Engineer: The target is acylphosphatase from the Bacteroidota/Chlorobiota group: MSIVNAKIVVSGSVQGVGYRWFADRIARKHELYGFVENRPDGTVFLEVEGERKAVEECVKDLKTGPRSASVTNVAVEWGPPHHLFIAFKIKA

The starting antibody Fv, with its heavy chain (HC) and light chain (LC) each numbered sequentially, is: VH: EVQLQESGPSLVKPSQTLSLTCSVTGDSDSGDDWSWIRKFPGNKLEYMGYIDDDGDTTYHPSLKSRISITRDTSKNQHYLQLSSVTTEDTATYYCANGPGDYWGEGTLVTVSA VL: DIVLTQSPATLSVTPGDSVSLSCRASQSVRAYLHWYQQKSHESPRLLIKYMLERDSGIPSRFSGSGSGTDFTLSINSVETEDFGMYFCQQYKSFPFTFGGGTKLEIK

A model of the two together, with the target as the first chain:
């Protein structure tokens, strides 16, 4: 039962398709902290913290995405937690 | 930013269906969750439900048999239908995004014989 | 359903006073607690999101604090435009719920 950090880059047709709100629902479901944002290069970036198993399930859900999305890659960088987040937030 | 405007009738008879439209302008690239919230006389707020970008809906359990939220993405509109209304459905109805980052102006709907 | 209880129901103050409004949740909502202001004949306006974060354009005299089940909205040096209703909302678990509100009125 360990807390981990994951930096996640989601590639594909993933902006403008409700991906950030999808990620928000998934993070609340799995009791994860962090944030999600759209990047200028067309990717969606997440940083998540929580129990390793919950983060792994989150990554699996992110690979699917909402039905309107076409996810071509999900890159994950694992690391130790920073304990700086109090919720999961959608960044504008 | 994002602007929302409700439209529809202000008076509905008991047993009829209340139908409202929310028109959204401003954020054309957003895939937001779109919600309906109502405020009863006496300042009680109720989050009725929402529709996501895929068209999937989530409804307050007490309304699940009577509520329908739908959308037309080409018009940037979403719709509330509430069937079999009673005077207890008299409220100001708001559309909003997500939890309530942005709210429409609100429209008072009175249910009266 | 998660019940949010706001107190006091009414708070009568003079402009310049500092006040605190309470919101208590029946179970933990972590930091998923938002505060709204609603003035007469207006729509609700988001003030504080995620317990602590002021929304864009909200004056710094508004601040939020709390933990899991006990939350406070503070207004330092109340101004005349601050009078109206204040609602808390939990966004942790559906159905999302609101408190009953606190009316801030001029003494």
């Amino acid at each position: 039962m360990s807390i981990v950090n994951a930096k996640i880059v989601v590639s594909g047709s993933v902006q403008g398709v409700g991906y950030r709100w999808f990620a928000d629902r998934i993070a609340r479901k799995h009791e994860l902290y962090g944030f999600v944002e759209n990047r200028p290069d067309g990717t969606v970036f997440l940083e998540v913290e929580g129990e390793r198993k919950a983060v792994e399930e989150c990554v699996k859900d992110l690979k699917t995405g909402p039905r309107s999305a076409s996810v071509t890659n999900v890159a994950v960088e694992w690391g130790p937690p920073h304990h700086l987040f109090i919720a999961f937030k959608i960044k504008a | 930013e994002v602007q929302l405007q409700e439209s529809g009738p202000s008076l509905v008879k008991p047993s009829q269906t209340l139908s409202l439209t929310c028109s959204v302008t401003g954020d054309s690239d957003s895939g937001d969750d779109w919600s309906w919230i109502r405020k009863f006389p006496g300042n009680k707020l109720e989050y009725m439900g929402y529709i996501d970008d895929d068209g999937d809906t989530t409804y307050h359990p007490s309304l699940k048999s009577r509520i329908s939220i739908t959308r037309d993405t080409s018009k940037n509109q979403h719709y509330l239908q509430l069937s079999s209304v009673t005077t207890e459905d008299t409220a100001t109805y708001y559309c909003a995004n997500g939890p309530g980052d942005y709210w429409g102006e609100g429209t008072l709907v009175t249910v009266s014989a | 359903d998660i019940v949010l209880t706001q107190s006091p129901a009414t708070l009568s103050v003079t402009p310049g006073d500092s006040v605190s409004l309470s919101c208590r949740a029946s179970q933990s909502v972590r930091a998923y607690l938002h505060w709204y202001q609603q003035k007469s004949h207006e729509s609700p306006r988001l003030l504080i999101k995620y317990m602590l974060e002021r929304d864009s354009g909200i004056p710094s005299r508004f601040s939020g604090s709390g933990s899991g089940t006990d939350f406070t909205l503070s207004i330092n040096s109340v101004e005349t435009e601050d009078f109206g209703m204040y609602f808390c909302q939990q966004y942790k678990s559906f159905p999302f719920t609101f408190g009953g509100g606190t009316k801030l009125e001029i003494k």

Analyst: All structures and binding effects here come from computational prediction, not laboratory measurement.

Engineer: The first trial is D to I at HC position 54. What happens?

Analyst: Computed binding goes down sharply. HC D54, in CDR-H2, lies against target P66 and R67 and hydrogen bonds to the backbone of R67 and S68 and to the S68 side chain. Isoleucine keeps only the packing on R67, and neighboring HC D53 loses target V17 and G18. This loop probably needs a polar anchor that a hydrocarbon cannot supply.

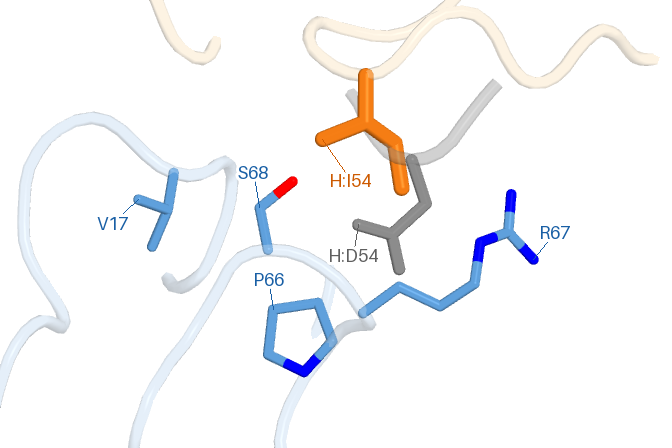
D to I at HC position 54 near target V17, P66, R67 and S68, with the old side chain gray, the new one orange and the target blue. In every panel, a dashed line is a polar contact in that particular model; some don't hold up in repeat predictions, and the text doesn't count them.

Engineer: What about Y to I at LC position 50?

Analyst: The variant is far inferior by the score. LC Y50, in CDR-L2, rests on target A87 and K89, and with isoleucine the model finds no reliable pose. A broad ring may cover that surface better than a short, branched side chain.

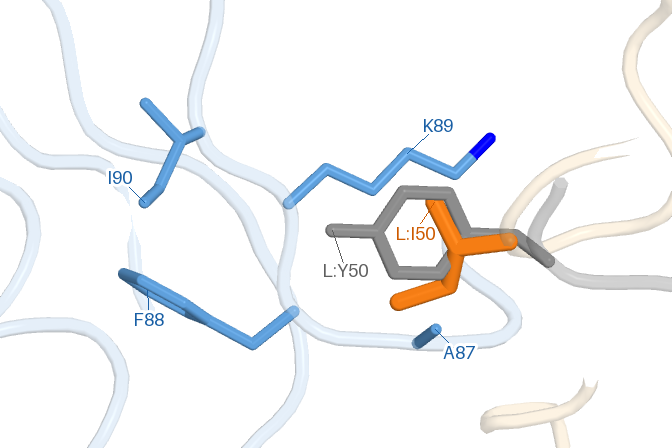
Y to I at LC position 50, overlaid on the parent's pose, with target A87, F88, K89 and I90.

Engineer: And A to M at LC position 31?

Analyst: Computed binding goes down steeply, and the pose is again uncertain. LC A31, in CDR-L1, sits against target I86. Methionine is also hydrophobic but much longer, so it may simply lack room. The starting design remains the parent sequence.

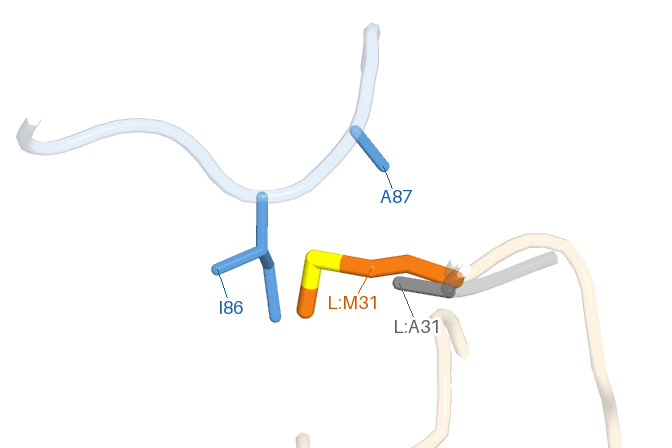
A to M at LC position 31, overlaid on the parent's pose, beside target I86 and A87.

Engineer: The next trial combines S to D at HC position 30, E to D at LC position 53, Y to I at LC position 91 and F to Y at LC position 96.

Analyst: Computed binding goes up, and this becomes the parent sequence. HC S30, in CDR-H1, has no stable contact, whereas aspartate forms a salt bridge with target R20 and hydrogen bonds to the backbone of G16, V17 and G18. Backbone amides beside an arginine generally suit a carboxylate.

LC D53 keeps the salt bridge to target K89. LC I91 trades the tyrosine's packing on target R28 for a backbone hydrogen bond, and LC Y96 has no consistent partner where phenylalanine grazed R28. LC K92 also gains a backbone bond to R28, and LC Y50 bonds to the backbone of target I90, while LC R30 stops packing against target E31. HC D30 is a plausible contributor, but no substitution is isolated.

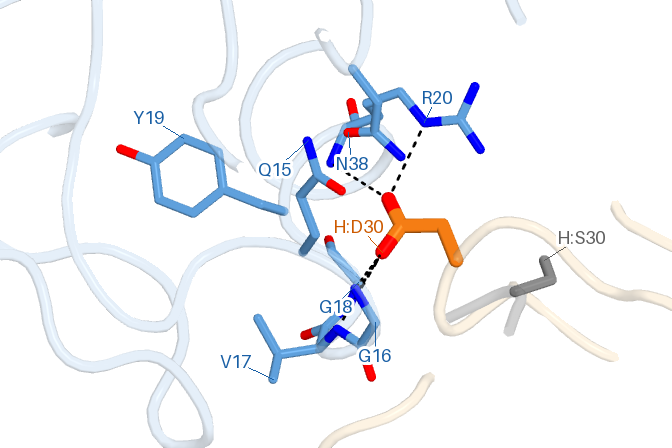
S to D at HC position 30, with target G16, V17, G18, R20 and N38.

Engineer: How does R to E at LC position 30 fare?

Analyst: It is far superior by the score and is carried forward. In the parent sequence, this CDR-L1 arginine only leans on target Y33, while glutamate adds a hydrogen bond to it. The charge reversal may also suit a target face rich in arginine and lysine.

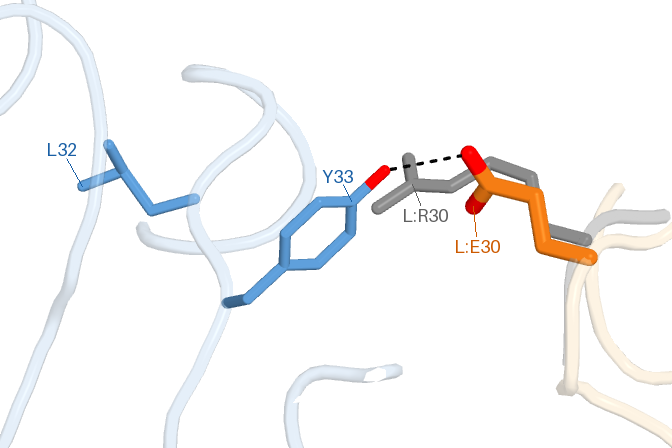
R to E at LC position 30, beside target L32 and Y33.

Engineer: Now take D to E at HC position 30, D to V at HC position 53, L to P at LC position 52 and D to Y at LC position 53.

Analyst: Computed binding goes down heavily, with no dependable pose. In the parent sequence, HC D30 engages target G16, G18, R20 and N38, HC D53 touches V17, LC L52 touches I86, and LC D53 pairs with K89. Tyrosine cannot form that salt bridge, and proline may distort CDR-L2, but the cause cannot be singled out.

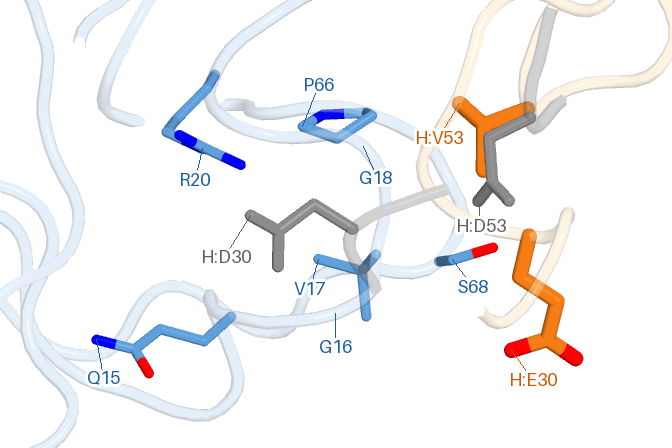
D to E at HC position 30 and D to V at HC position 53, overlaid on the parent's pose, with target G16, V17, G18 and R20.

Engineer: What does E to I at LC position 30 do?

Analyst: It is much inferior by the score. Isoleucine still touches target Y33 but cannot hydrogen bond to it. Elsewhere, HC D30 loses its bonds to target G16 and R20, and LC K92 loses its bond to R28. Since arginine and isoleucine both fare worse than glutamate, packing alone seems insufficient here.

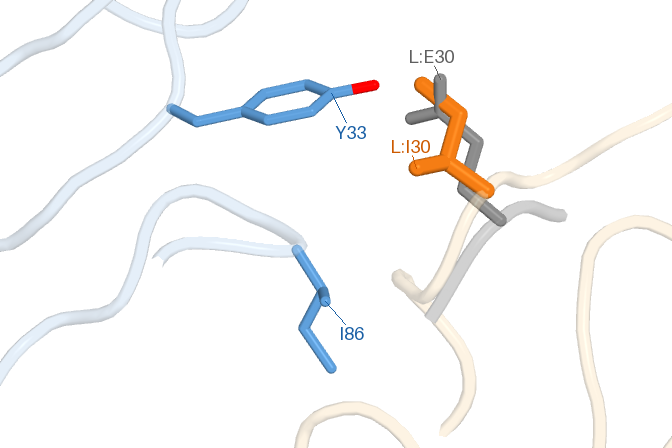
E to I at LC position 30, with target Y33 and I86.

Engineer: Consider G to L at HC position 31, D to L at HC position 32, D to N at HC position 53 and D to P at LC position 53.

Analyst: Computed binding goes down a long way, and the model cannot settle on a pose. In the parent sequence, HC G31 skims target G16, G18 and W21, HC D32 packs against and hydrogen bonds to W21, HC D53 meets V17, and LC D53 pairs with K89. The leucines could crowd CDR-H1, and three negative charges disappear, so several explanations fit.

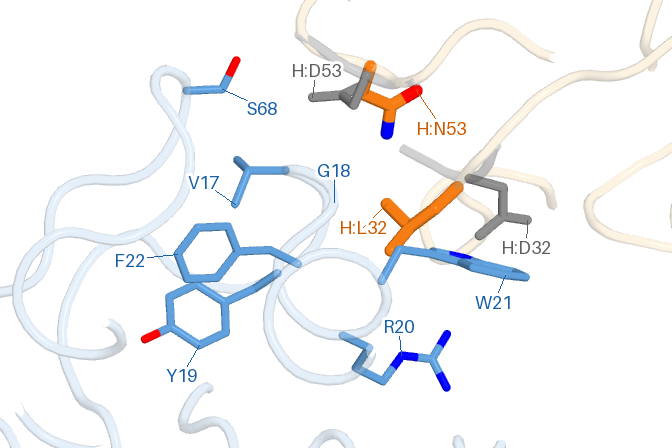
D to L at HC position 32 and D to N at HC position 53, overlaid on the parent's pose, near target V17, G18, R20 and W21.

Engineer: And D to P at HC position 33?

Analyst: Computed binding goes up, giving a new parent sequence. HC D33 lies against target W21 and forms a salt bridge with R25. Proline keeps only the W21 contact, and HC Y50 now joins it there. Meanwhile, HC D32 loses its hydrogen bond to W21, HC P99 leaves W21, and HC D52 loses its salt bridge to R25. The contacts alone do not explain the gain, though proline may fit the indole ring well or stiffen CDR-H1.

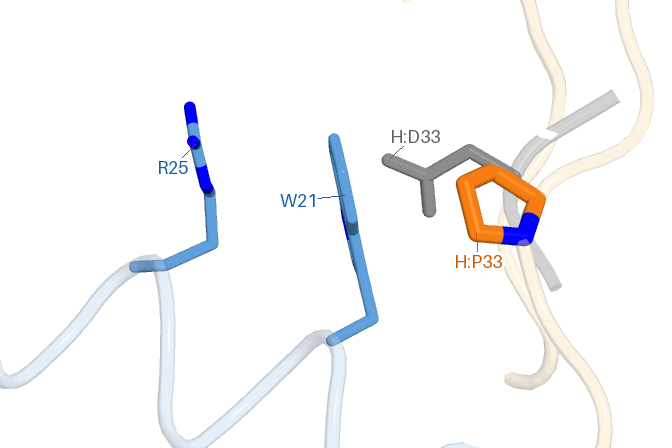
D to P at HC position 33, with target W21 and R25.

Engineer: What follows from Y to D at LC position 96?

Analyst: Computed binding is essentially unchanged, so tyrosine stays. In the current parent sequence, this CDR-L3 tyrosine hydrogen bonds to target R25. Aspartate makes no lasting contact, while HC D30 picks up a bond to target N38. The R25 bond appears dispensable.

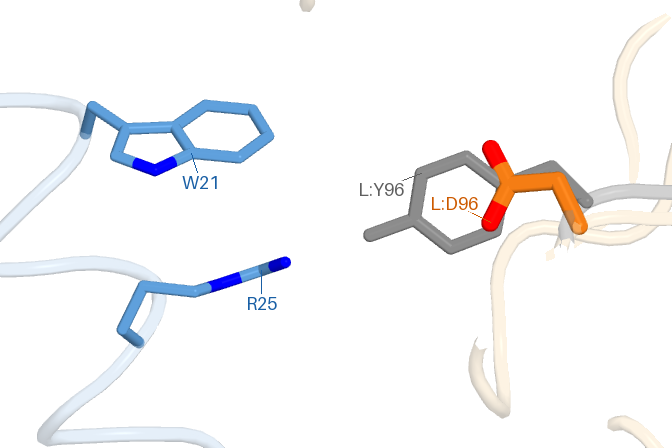
Y to D at LC position 96, near target W21 and R25.

Engineer: How about Y to F at HC position 50?

Analyst: The variant is about level by the score and is not kept. Both rings rest on target W21, suggesting that the hydroxyl of this CDR-H2 tyrosine adds little.

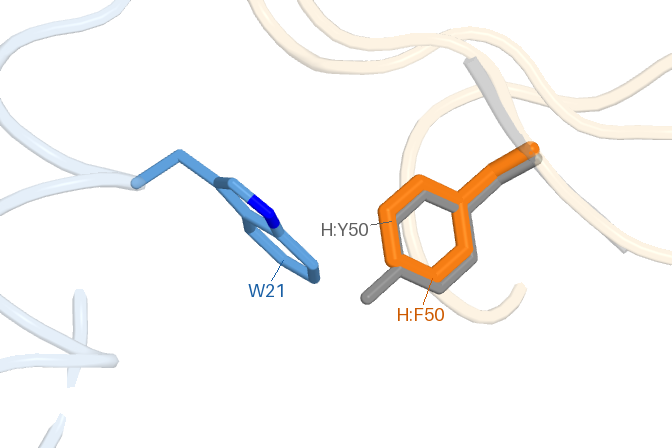
Y to F at HC position 50, beside target W21.

Engineer: Another trial joins D to E at HC position 53, D to N at HC position 54, D to S at LC position 53 and K to Q at LC position 92.

Analyst: It is markedly inferior by the score. HC E53 keeps target G18, leaves V17, reaches F22 and gains a salt bridge with R25. HC N54 holds R67 but loses the bonds to S68, and HC D56 loses its salt bridge with R67. LC S53 offers target K89 only a hydrogen bond, while LC Q92 keeps the backbone bond to R28. A weaker grip on R67 and S68 would echo the isoleucine result at HC position 54, but the substitutions cannot be separated.

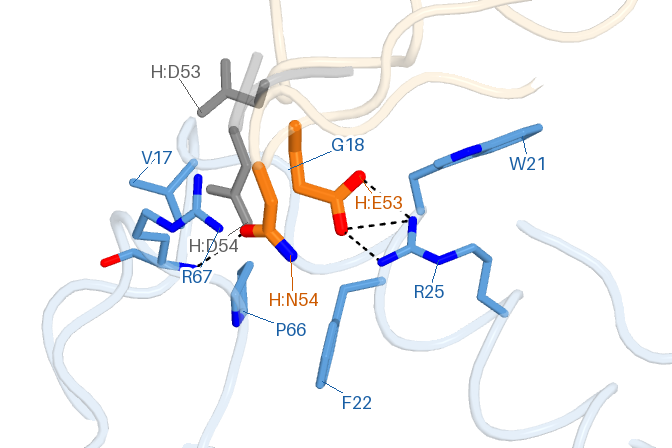
D to E at HC position 53 and D to N at HC position 54, with target V17, G18, F22, R25 and R67.

Engineer: What about D to Y at HC position 29?

Analyst: Computed binding holds roughly steady, and the parent sequence stands. Aspartate only brushes target R20, tyrosine only brushes G16, and HC D30 gains a bond to N38. This CDR-H1 position seems peripheral.

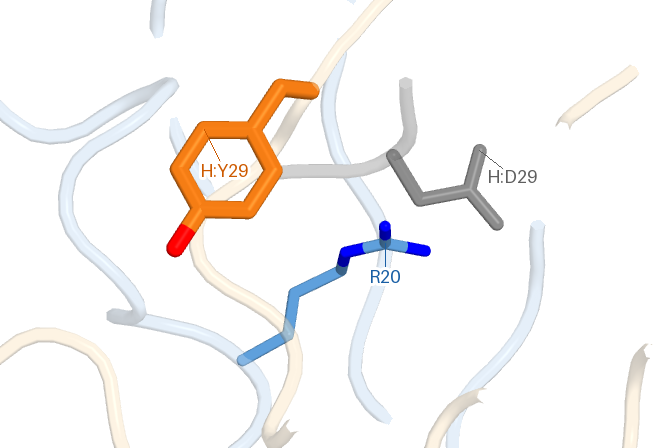
D to Y at HC position 29, near target R20.

Engineer: Take P to S at HC position 33, Y to F at HC position 50, E to D at LC position 30 and Y to F at LC position 96.

Analyst: Computed binding goes down substantially. HC S33 hardly reaches target W21 and HC F50 no longer holds it, although HC P99 returns to W21 and HC D52 to R25. LC D30 keeps the hydrogen bond to target Y33, while LC F96 loses the one to R25. HC F50 is neutral alone, so losing the proline is a reasonable suspect, but the shorter acid at LC position 30 could also matter.

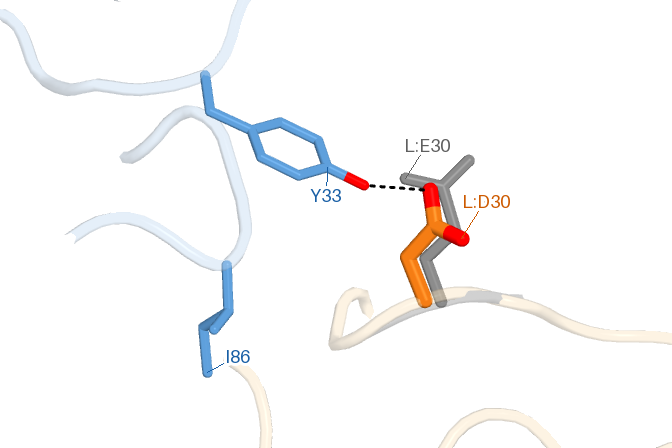
E to D at LC position 30, with target Y33 and I86.

Engineer: And P to M at HC position 33, Y to R at HC position 50, D to S at HC position 53 and D to L at LC position 53?

Analyst: That variant is far inferior by the score. HC M33 still lies on target W21, but HC R50 does not. HC S53 swaps packing on V17 and G18 for a hydrogen bond to the V17 backbone. LC L53 loses target K89, and LC L52 loses I86. New polar contacts from HC D29, D32 and D52 to target R20, G18 and R25 do not make up the difference. Removing two acids and adding an arginine may be costly against this basic surface.

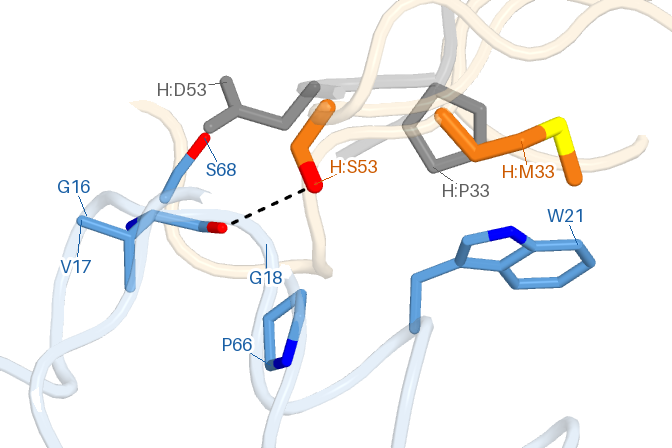
D to S at HC position 53 and P to M at HC position 33, with target V17, G18 and W21.

Engineer: Which design is best overall?

Analyst: The one from the trial of D to P at HC position 33, which is far superior to the start by the score and has a confidently predicted interface. It carries HC D30 and P33, and LC E30, D53, I91 and Y96: VH: EVQLQESGPSLVKPSQTLSLTCSVTGDSDDGDPWSWIRKFPGNKLEYMGYIDDDGDTTYHPSLKSRISITRDTSKNQHYLQLSSVTTEDTATYYCANGPGDYWGEGTLVTVSA VL: DIVLTQSPATLSVTPGDSVSLSCRASQSVEAYLHWYQQKSHESPRLLIKYMLDRDSGIPSRFSGSGSGTDFTLSINSVETEDFGMYFCQQIKSFPYTFGGGTKLEIK

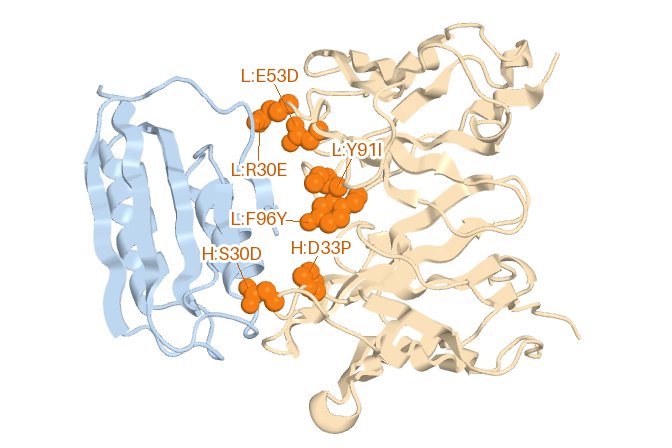
The whole final complex, with the target pale blue, the binder pale orange and side chains that differ from the start as orange spheres.

Engineer: So what does this target want from a binder?

Analyst: The predictions favor acids at its polar and basic sites: HC D54 at target R67 and S68, and LC E30 at target Y33. HC D30 at R20, HC D56 at R67 and LC D53 at K89 fit that pattern, though none is tested alone. They also favor HC P33 and an aromatic ring at HC position 50 against target W21, a small LC residue 31 against I86, and LC Y50 along K89 and I90. LC Y32 and the backbone of LC residues 91 and 92 hold target R28.

HC position 29 and LC position 96 appear tolerant, and salt bridges to target R25 seem optional. The predictions argue against isoleucine at HC position 54 or LC positions 30 and 50, arginine at LC position 30, added bulk at LC position 31, and stripping several interface acids at once.